# A nanobody against a Txe/YoeB toxin

The starting design is a nanobody set against a Txe/YoeB family addiction module toxin from the Burkholderia cepacia complex. All structures and binding changes here are computed, not measured.

Target: MARGVLFSPIAWDEYLEWVGDTAAFEKINRMLSECRRDPMKGTGSPEILRHMKPYMSRRITQKHRIVYGATAENILVVRCKDHYGDK

Starting design: DVQLVESGGGLVNPGGSLRLSCAASGRTFSSLTLGWFRQAPGKEREFVVAIDWFGGTFDAVSLEGRFTISRDNAKNTVYLQINSLRPEDTAVYYCASARGNYVRNPGDPSDYDYWGQGTLVTVSS

Here is the predicted structure of the unmutated complex.
């Protein structure tokens, strides 16, 4: 059963910033679809973030990641651009 | 709108542990992002750890996981557990809260609107 997707206000704004970059936007949407089925399987090198537990990330580009959590009902997207927590 | 009161500070020996509390009043506690910061004499306020409305936690990499945040929504209280205390942990510890339920940068003090008065932790030699 596939989960829904919820965006934080920040993540929603960041998500919309990608609209003009067709290739990256398609990759983000494919990664979100993958997360809905299995949060840790798919493209973008999924990893658990040690300093933002229990959040996970996947790479959009060299510089940008999506950061998300999972419940039984939803994938919770908390960031989808830039660094997270000043790595 | 939100009042934050820290407690639990004191004098401890190196290697010891301490649990700080931050009682919140005035707003719905469960919807807030809450953080702990600290300030040693002569230094800038430093991020320690935060917890968001979803229960996700954020910690400062430099603190090596010795600081754990938790929240008890029934008591409107957030806790800071400090383990393996070192002399450099001596500081005034501040509880802080954002106005809303999320924070753009949980490690940035300017993203927090409400601050407690602080509780002093002193680690002896």
């Amino acid at each position: 059963m596939a989960r829904g997707v919820l965006f934080s206000p920040i993540a929603w704004d960041e998500y919309l910033e990608w609209v003009g970059d067709t290739a990256a936007f398609e990759k983000i949407n494919r990664m979100l679809s993958e997360c809905r089925r299995d949060p840790m399987k798919g493209t973008g090198s999924p990893e658990i973030l040690r300093h933002m537990k229990p959040y996970m990330s996947r790479r959009i580009t060299q510089k940008h990641r999506i950061v998300y959590g999972a419940t039984a009902e939803n994938i919770l997207v908390v960031r989808c651009k830039d660094h997270y927590g000043d790595k | 709108d939100v009042q934050l009161v820290e407690s639990g500070g004191g004098l401890v020996n190196p290697g010891g542990s301490l649990r700080l509390s931050c009682a919140a009043s005035g707003r719905t506690f469960s919807s807030l992002t809450l953080g702990w910061f600290r300030q040693a004499p002569g230094k800038e306020r430093e991020f320690v750890v935060a917890i968001d409305w979803f229960g996700g936690t954020f910690d400062a990499v430099s603190l090596e996981g010795r600081f754990t945040i938790s929240r008890d929504n029934a008591k409107n209280t957030v806790y800071l557990q400090i383990n393996s205390l070192r002399p450099e942990d001596t500081a005034v510890y501040y509880c802080a809260s954002a106005r809303g339920n999320y924070v753009r940068n949980p490690g940035d003090p300017s993203d927090y609107d409400y601050w407690g008065q602080g509780t002093l932790v002193t680690v002896s030699s």

Numbering is sequential along each chain and follows no antibody scheme. In the binder's CDR2 loop, D52 hydrogen-bonds to target Y55, F54 rests against target Y55, T71 and L76, and F58 covers target M52 and Y55. Binder T57 and D59 pair backbone to backbone with target K53 and H51, respectively, and framework residue V61 leans on that histidine. In CDR3, Y102 lies on target P9 and I10, while R104 meets target I10 and R79.

## CDR2 and CDR3 across the target surface

What does G56R+F58R+R104S do across the two loops?

Result: Predicted affinity is lower. The mutant gives up F58's ring against target M52 and Y55, and R104's long side chain by target I10. It cannot be placed reliably, so its new contacts are unknown.

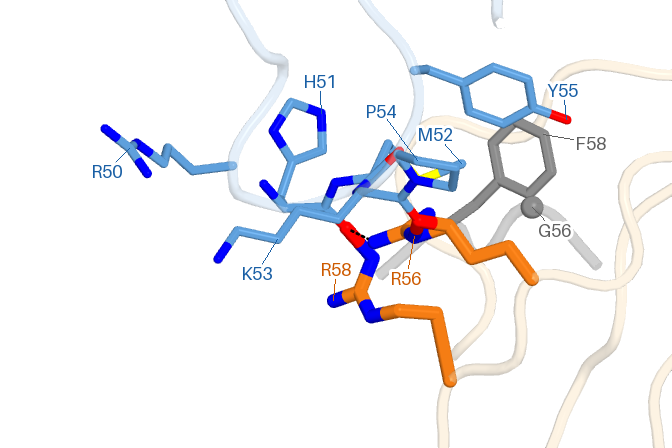
G56R and F58R near target M52, K53 and Y55, with old side chains gray, new ones orange and target residues blue. Dashes in these pictures mark polar contacts in a single prediction; the description keeps to bonds found in a majority of the models.

How does Y102I fare in CDR3?

Result: The modelled interaction gets weaker. Branched isoleucine may not replace tyrosine's flat ring on target P9 and I10, but the mutant's position is too uncertain to tell.

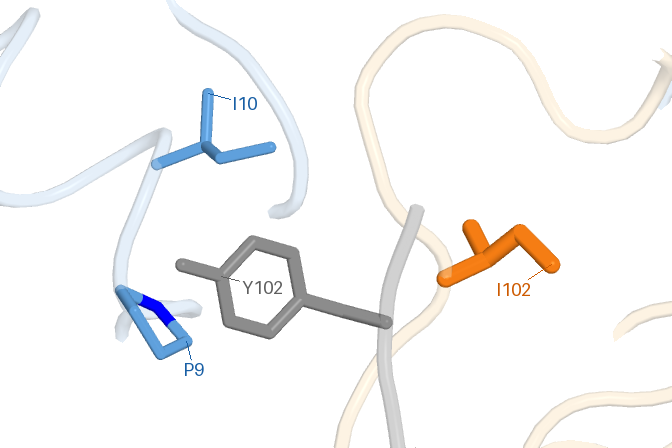
Y102I beside target P9 and I10.

What follows from G56D+T57W in CDR2?

Result: This mutant is predicted to bind more weakly. G56 grazes target K53, P54 and Y55, and T57 hydrogen-bonds to that lysine's backbone. Added bulk could disturb this close approach, though no dependable model shows it.

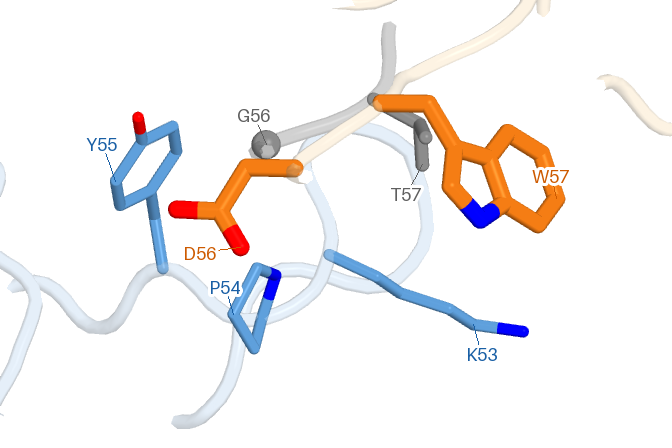
G56D and T57W overlaid on the earlier pose, by target K53, P54 and Y55.

What about G56R alone?

Result: It is predicted to be harmful, and no clear binding arrangement emerges. Since glycine only brushes the target, its value may lie in its small size or in backbone shapes that other residues adopt poorly.

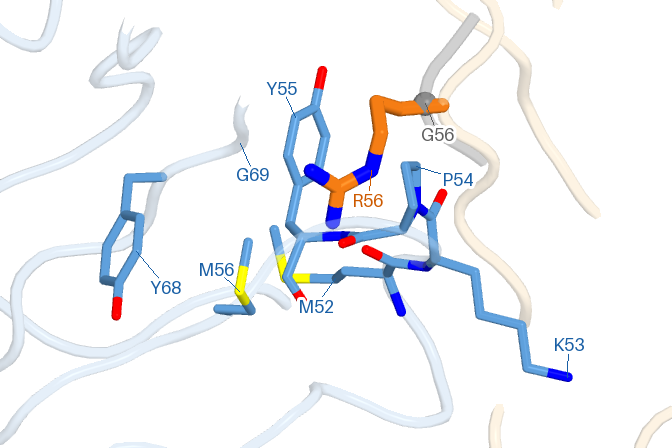
G56R overlaid on the earlier pose, near target K53, P54 and Y55.

How does CDR2 respond to F54W+G56D+D59P?

Result: A weaker binder is expected. The ring by target L76 grows, the glycine goes, and proline removes both a backbone NH and an acidic side chain beside target H51. With the placement unresolved, no single mutation can be blamed.

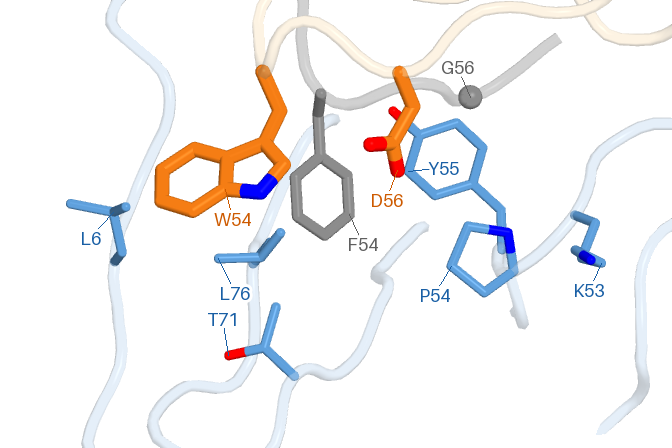
F54W and G56D near target L6, P54, Y55 and L76.

What happens with Y102V in CDR3?

Result: Predicted affinity is about the same, and the working design keeps tyrosine. Valine holds on to target I10 and trades target P9 for S8. These contacts do not explain why valine is tolerated when the similar isoleucine is not.

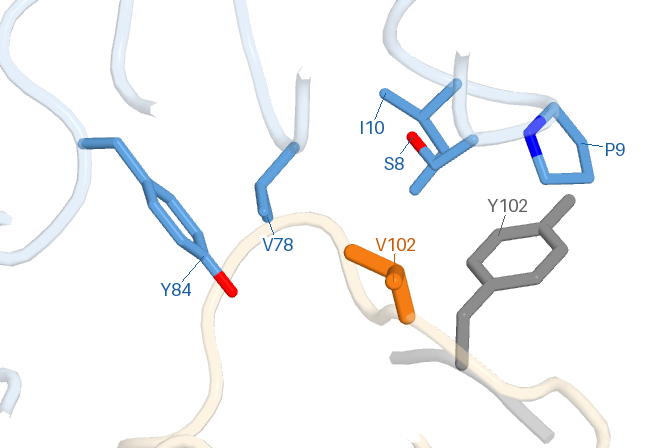
Y102V beside target S8, P9 and I10.

## Around the target's H51 to Y55 loop

What does the CDR2 charge reversal D52K do?

Result: The modelled interaction gets weaker. Aspartate can accept a hydrogen bond from the hydroxyl of target Y55, which lysine's charged side chain cannot. That is a plausible cause, although the mutant has no trustworthy pose.

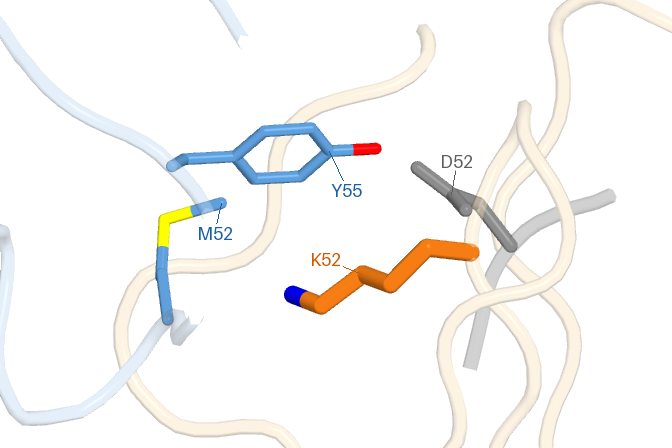
D52K beside target M52 and Y55.

How does the hydrophobic CDR2 set D52L+F58I+D59W fare?

Result: Predicted affinity is lower. The mutant removes polar partners of target Y55 and H51, along with the ring on target M52. Its fit is uncertain, but greasy side chains may be poor substitutes for those hydrogen bonds.

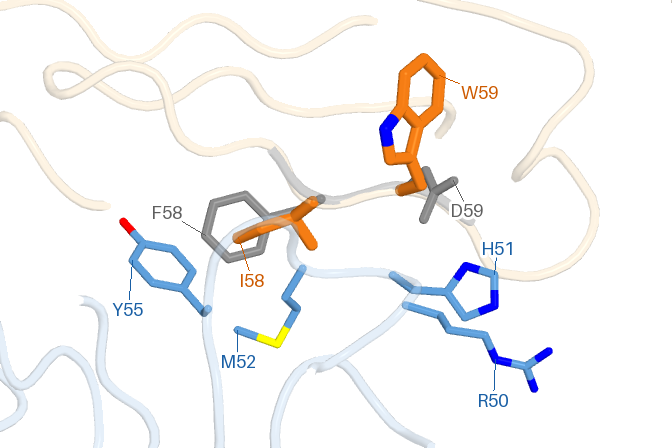
F58I and D59W overlaid on the earlier pose, by target H51, M52 and Y55.

What comes of D52E+F54Y+V103I, spanning both loops?

Result: It is predicted to bind more weakly. The acid at target Y55 lengthens, the ring at target L76 gains a hydroxyl, and V103, which skims target I10, grows. No reliable structure shows which change matters.

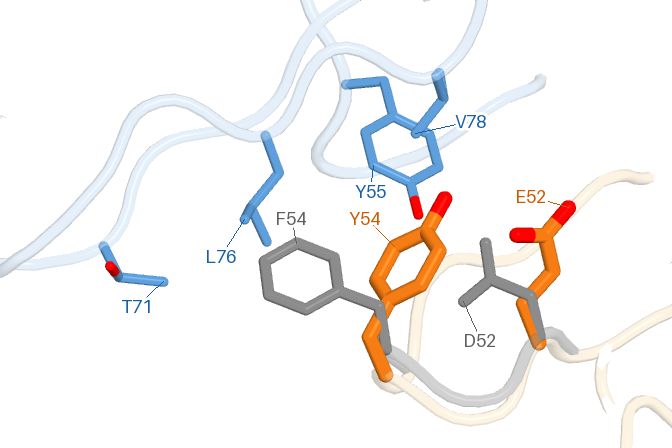
F54Y and D52E overlaid on the earlier pose, by target Y55, T71 and L76.

What is the effect of G55Y+D59A+Y102S?

Result: The combination is predicted to be harmful. It puts a ring where binder G55 just reaches target K53, and trims side chains that meet target H51, P9 and I10. Crowding or lost contact could be responsible, but the geometry is unresolved.

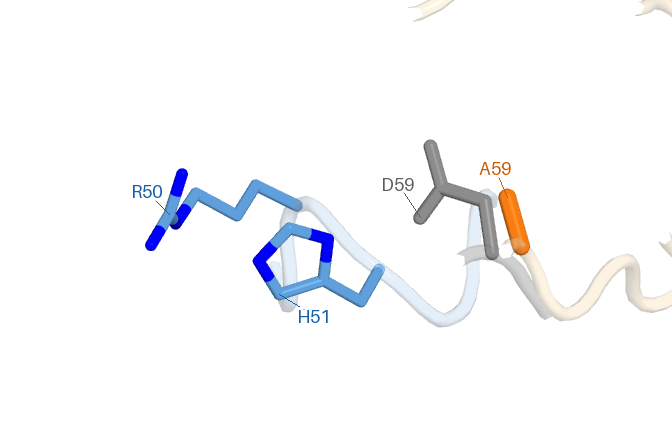
D59A beside target R50 and H51.

How does D52F+T57E play out in CDR2?

Result: The mutant is expected to be a weaker binder. Phenylalanine cannot keep D52's side-chain hydrogen bond to target Y55. Glutamate might attract target K53, but without a firm placement there is no evidence that it does.

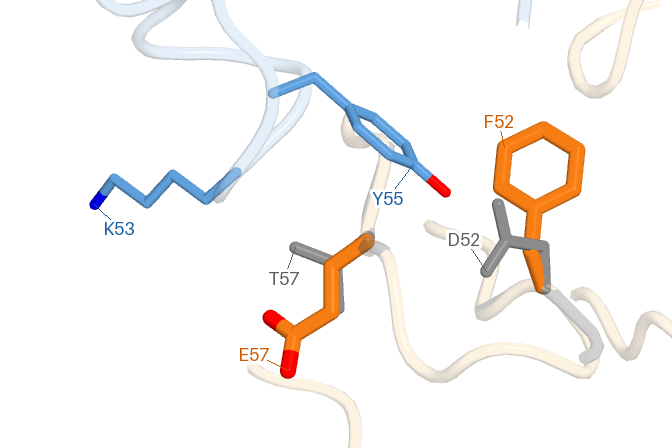
T57E and D52F overlaid on the earlier pose, by target K53 and Y55.

What about T57D+D59L+Y102I?

Result: Predicted affinity is lower. The residues that hydrogen-bond to target K53 and H51 both change, and their new contacts cannot be assigned. Y102I is already unfavorable alone, so the CDR2 mutations are hard to judge.

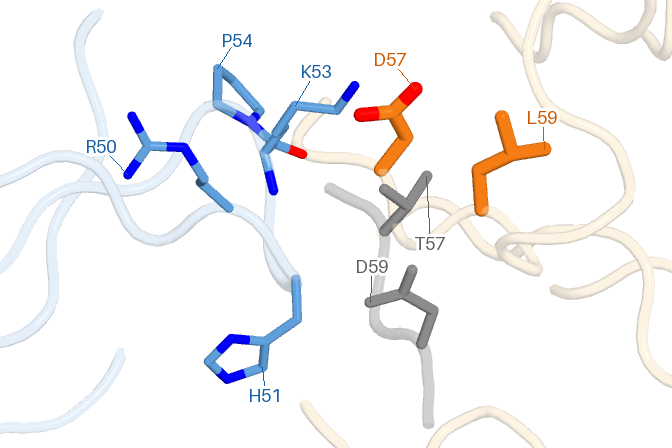
T57D and D59L near target H51, K53 and P54.

What does adding a hydroxyl through F58Y do in CDR2?

Result: The modelled interaction gets stronger, and F58Y enters the working design. The ring stays on target M52 but leaves target Y55, while binder F54 picks up target L6. No hydrogen bond to the target appears for the hydroxyl, so the gain may come from the loop settling differently.

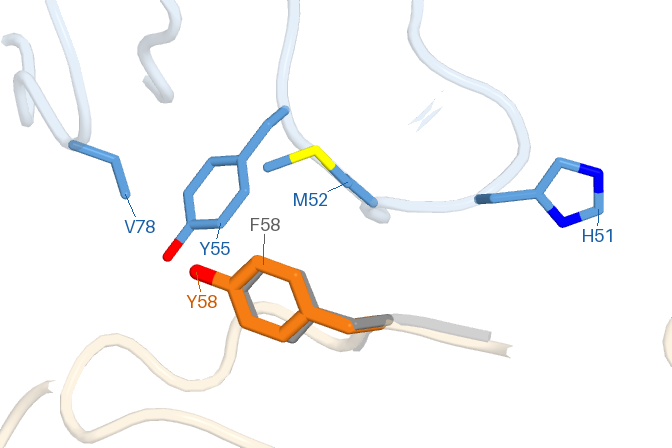
F58Y among target H51, M52, Y55 and V78.

## The target's strands, helix and neighboring loop

How does W53T+G100S+Y102W fare across the two loops?

Result: It is predicted to bind much more tightly, and all three mutations join the working design. W102 keeps tyrosine's contacts with target P9 and I10 and adds target S8 and V78, while binder F54 leaves target Y55. Binder W53 only grazes target P9, and neither T53 nor S100 makes lasting contact. The broad indole on a largely nonpolar patch is a likely contributor, but this mutant does not isolate it.

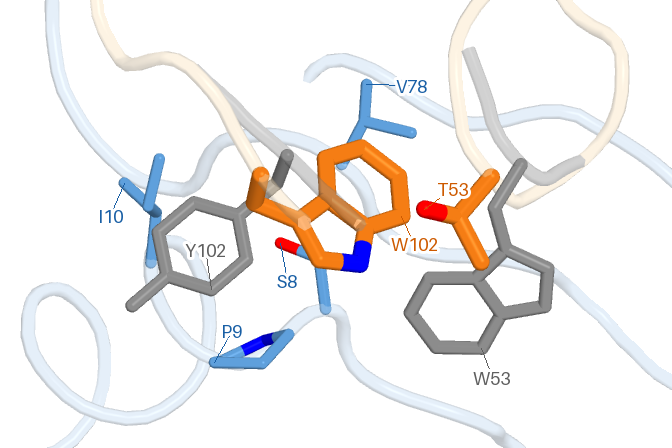
Y102W and W53T near target S8, P9, I10 and V78.

What follows from F54W+D59T in CDR2?

Result: Predicted affinity is higher, and both are carried forward. F54 by now touches target L6, S8, L76 and V78; tryptophan adds target F7 and V77, plausibly covering these hydrophobic strands better. T59 keeps only the backbone hydrogen bond to target H51. Binder T57 regains a hydrogen bond to the backbone of target K53, and W102 loses target V78. The two mutations' contributions cannot be separated.

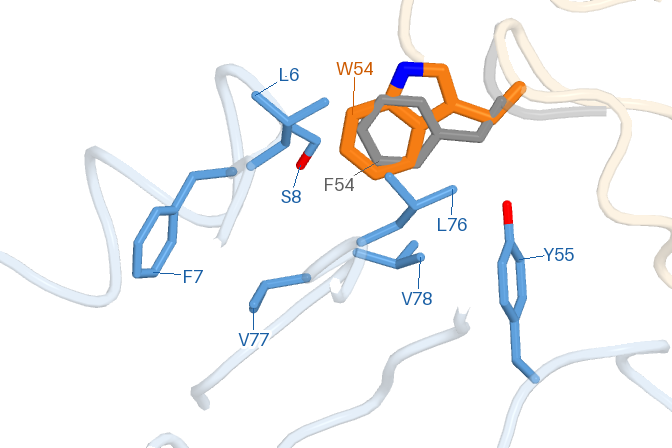
F54W against target L6, F7, S8, L76, V77 and V78.

What happens with T57Q+Y58I+W102L?

Result: The modelled interaction gets much weaker. Q57 keeps the backbone pairing with target K53 but loses threonine's additional hydrogen bond. I58 still meets target M52, while L102 retains target S8 and lets go of P9 and I10. Losses in both loops may add up.

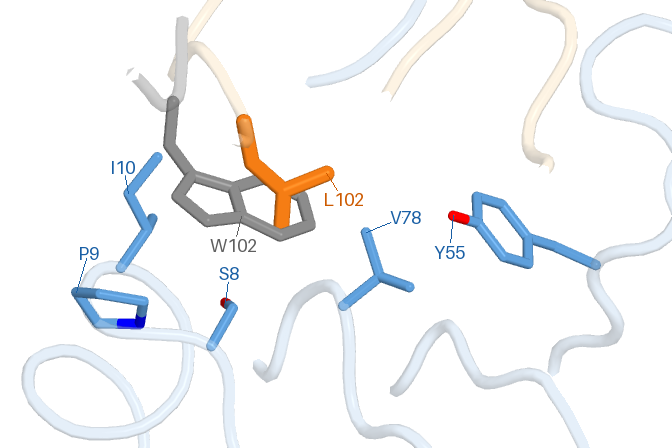
W102L near target S8, P9 and I10.

What does D52K do in this working design?

Result: A much weaker binder is expected. D52 still rests on target Y55 and hydrogen-bonds to it, and the lysine mutant again cannot be positioned with confidence. The repeated loss suggests that this site suits a short hydrogen-bond acceptor.

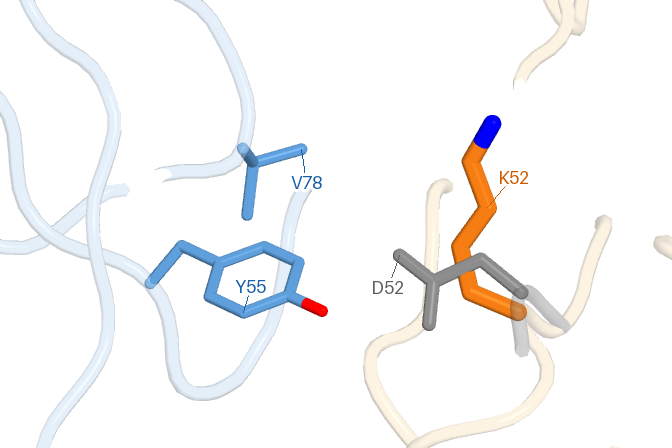
D52K overlaid on the earlier pose, by target Y55 and V78.

How does W102Y, restoring the original CDR3 residue, fare?

Result: Predicted affinity is lower, which isolates a benefit of tryptophan here. Tyrosine keeps target S8 and I10, loses P9, and gains V78 and R79. The indole may fit better, but contacts alone do not explain this, since valine earlier loses target P9 at no evident cost.

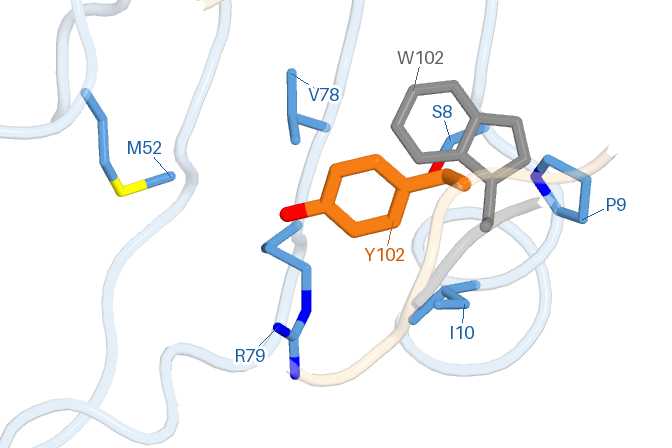
W102Y among target S8, P9, I10, V78 and R79.

What is the effect of G56R+Y58F+R104Y?

Result: The mutant is predicted to bind far more weakly, and the nanobody shifts. R56 meets target P54 and Y55, and F58 moves from target M52 to K53, P54 and Y55. Y104 hydrogen-bonds to target S8 but lacks arginine's salt bridge to target E14 and backbone hydrogen bond to target R79. Binder W54 trades target F7 for T71, W102 gains target L6 and F7, and D52 parts from target Y55. The lost polar contacts may outweigh the new packing, and G56R is already unfavorable alone.

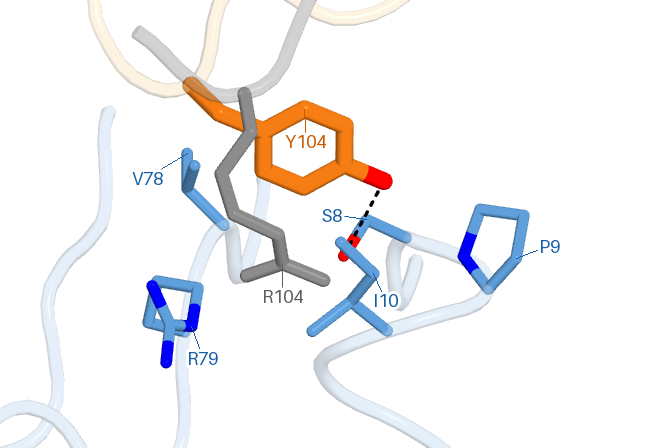
R104Y near target S8, I10, V78 and R79, with the old binder overlaid on the new pose.

## The whole interface

The best design carries W53T+F54W+F58Y+D59T+G100S+Y102W. It is predicted to bind much more tightly than the starting design, and its interface is modelled with confidence.

Final design: DVQLVESGGGLVNPGGSLRLSCAASGRTFSSLTLGWFRQAPGKEREFVVAIDTWGGTYTAVSLEGRFTISRDNAKNTVYLQINSLRPEDTAVYYCASARSNWVRNPGDPSDYDYWGQGTLVTVSS

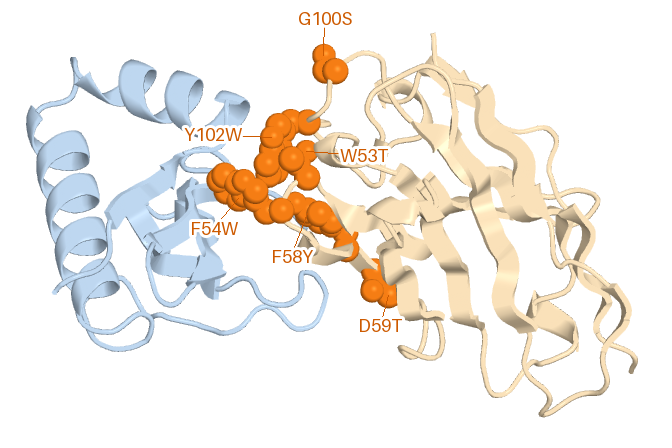
The final complex, with the target pale blue, the binder pale orange and side chains that differ from the start as orange spheres.

The predictions favor large aromatic side chains on the target's nonpolar surface: binder W102 over target S8, P9 and I10, and binder W54 across the strands bearing target L6, F7 and L76 to V78. The preference at 102 is tested alone, whereas W54 is favored in company with T59.

Along the target's H51 to Y55 loop, they favor a short acid at binder 52 for target Y55 and tyrosine at binder 58 for target M52. Threonines at binder 57 and 59 maintain backbone pairing with target K53 and H51. Binder R104 supplies a salt bridge to target E14 despite the like charge of nearby target R79, though it is never varied alone.

On the binder, the predictions argue against lysine at 52, arginine at 56 and a smaller side chain in place of W102. More broadly, every mutant that replaces D52, G56, T57 or R104 has lower predicted affinity, although most of those also carry other mutations.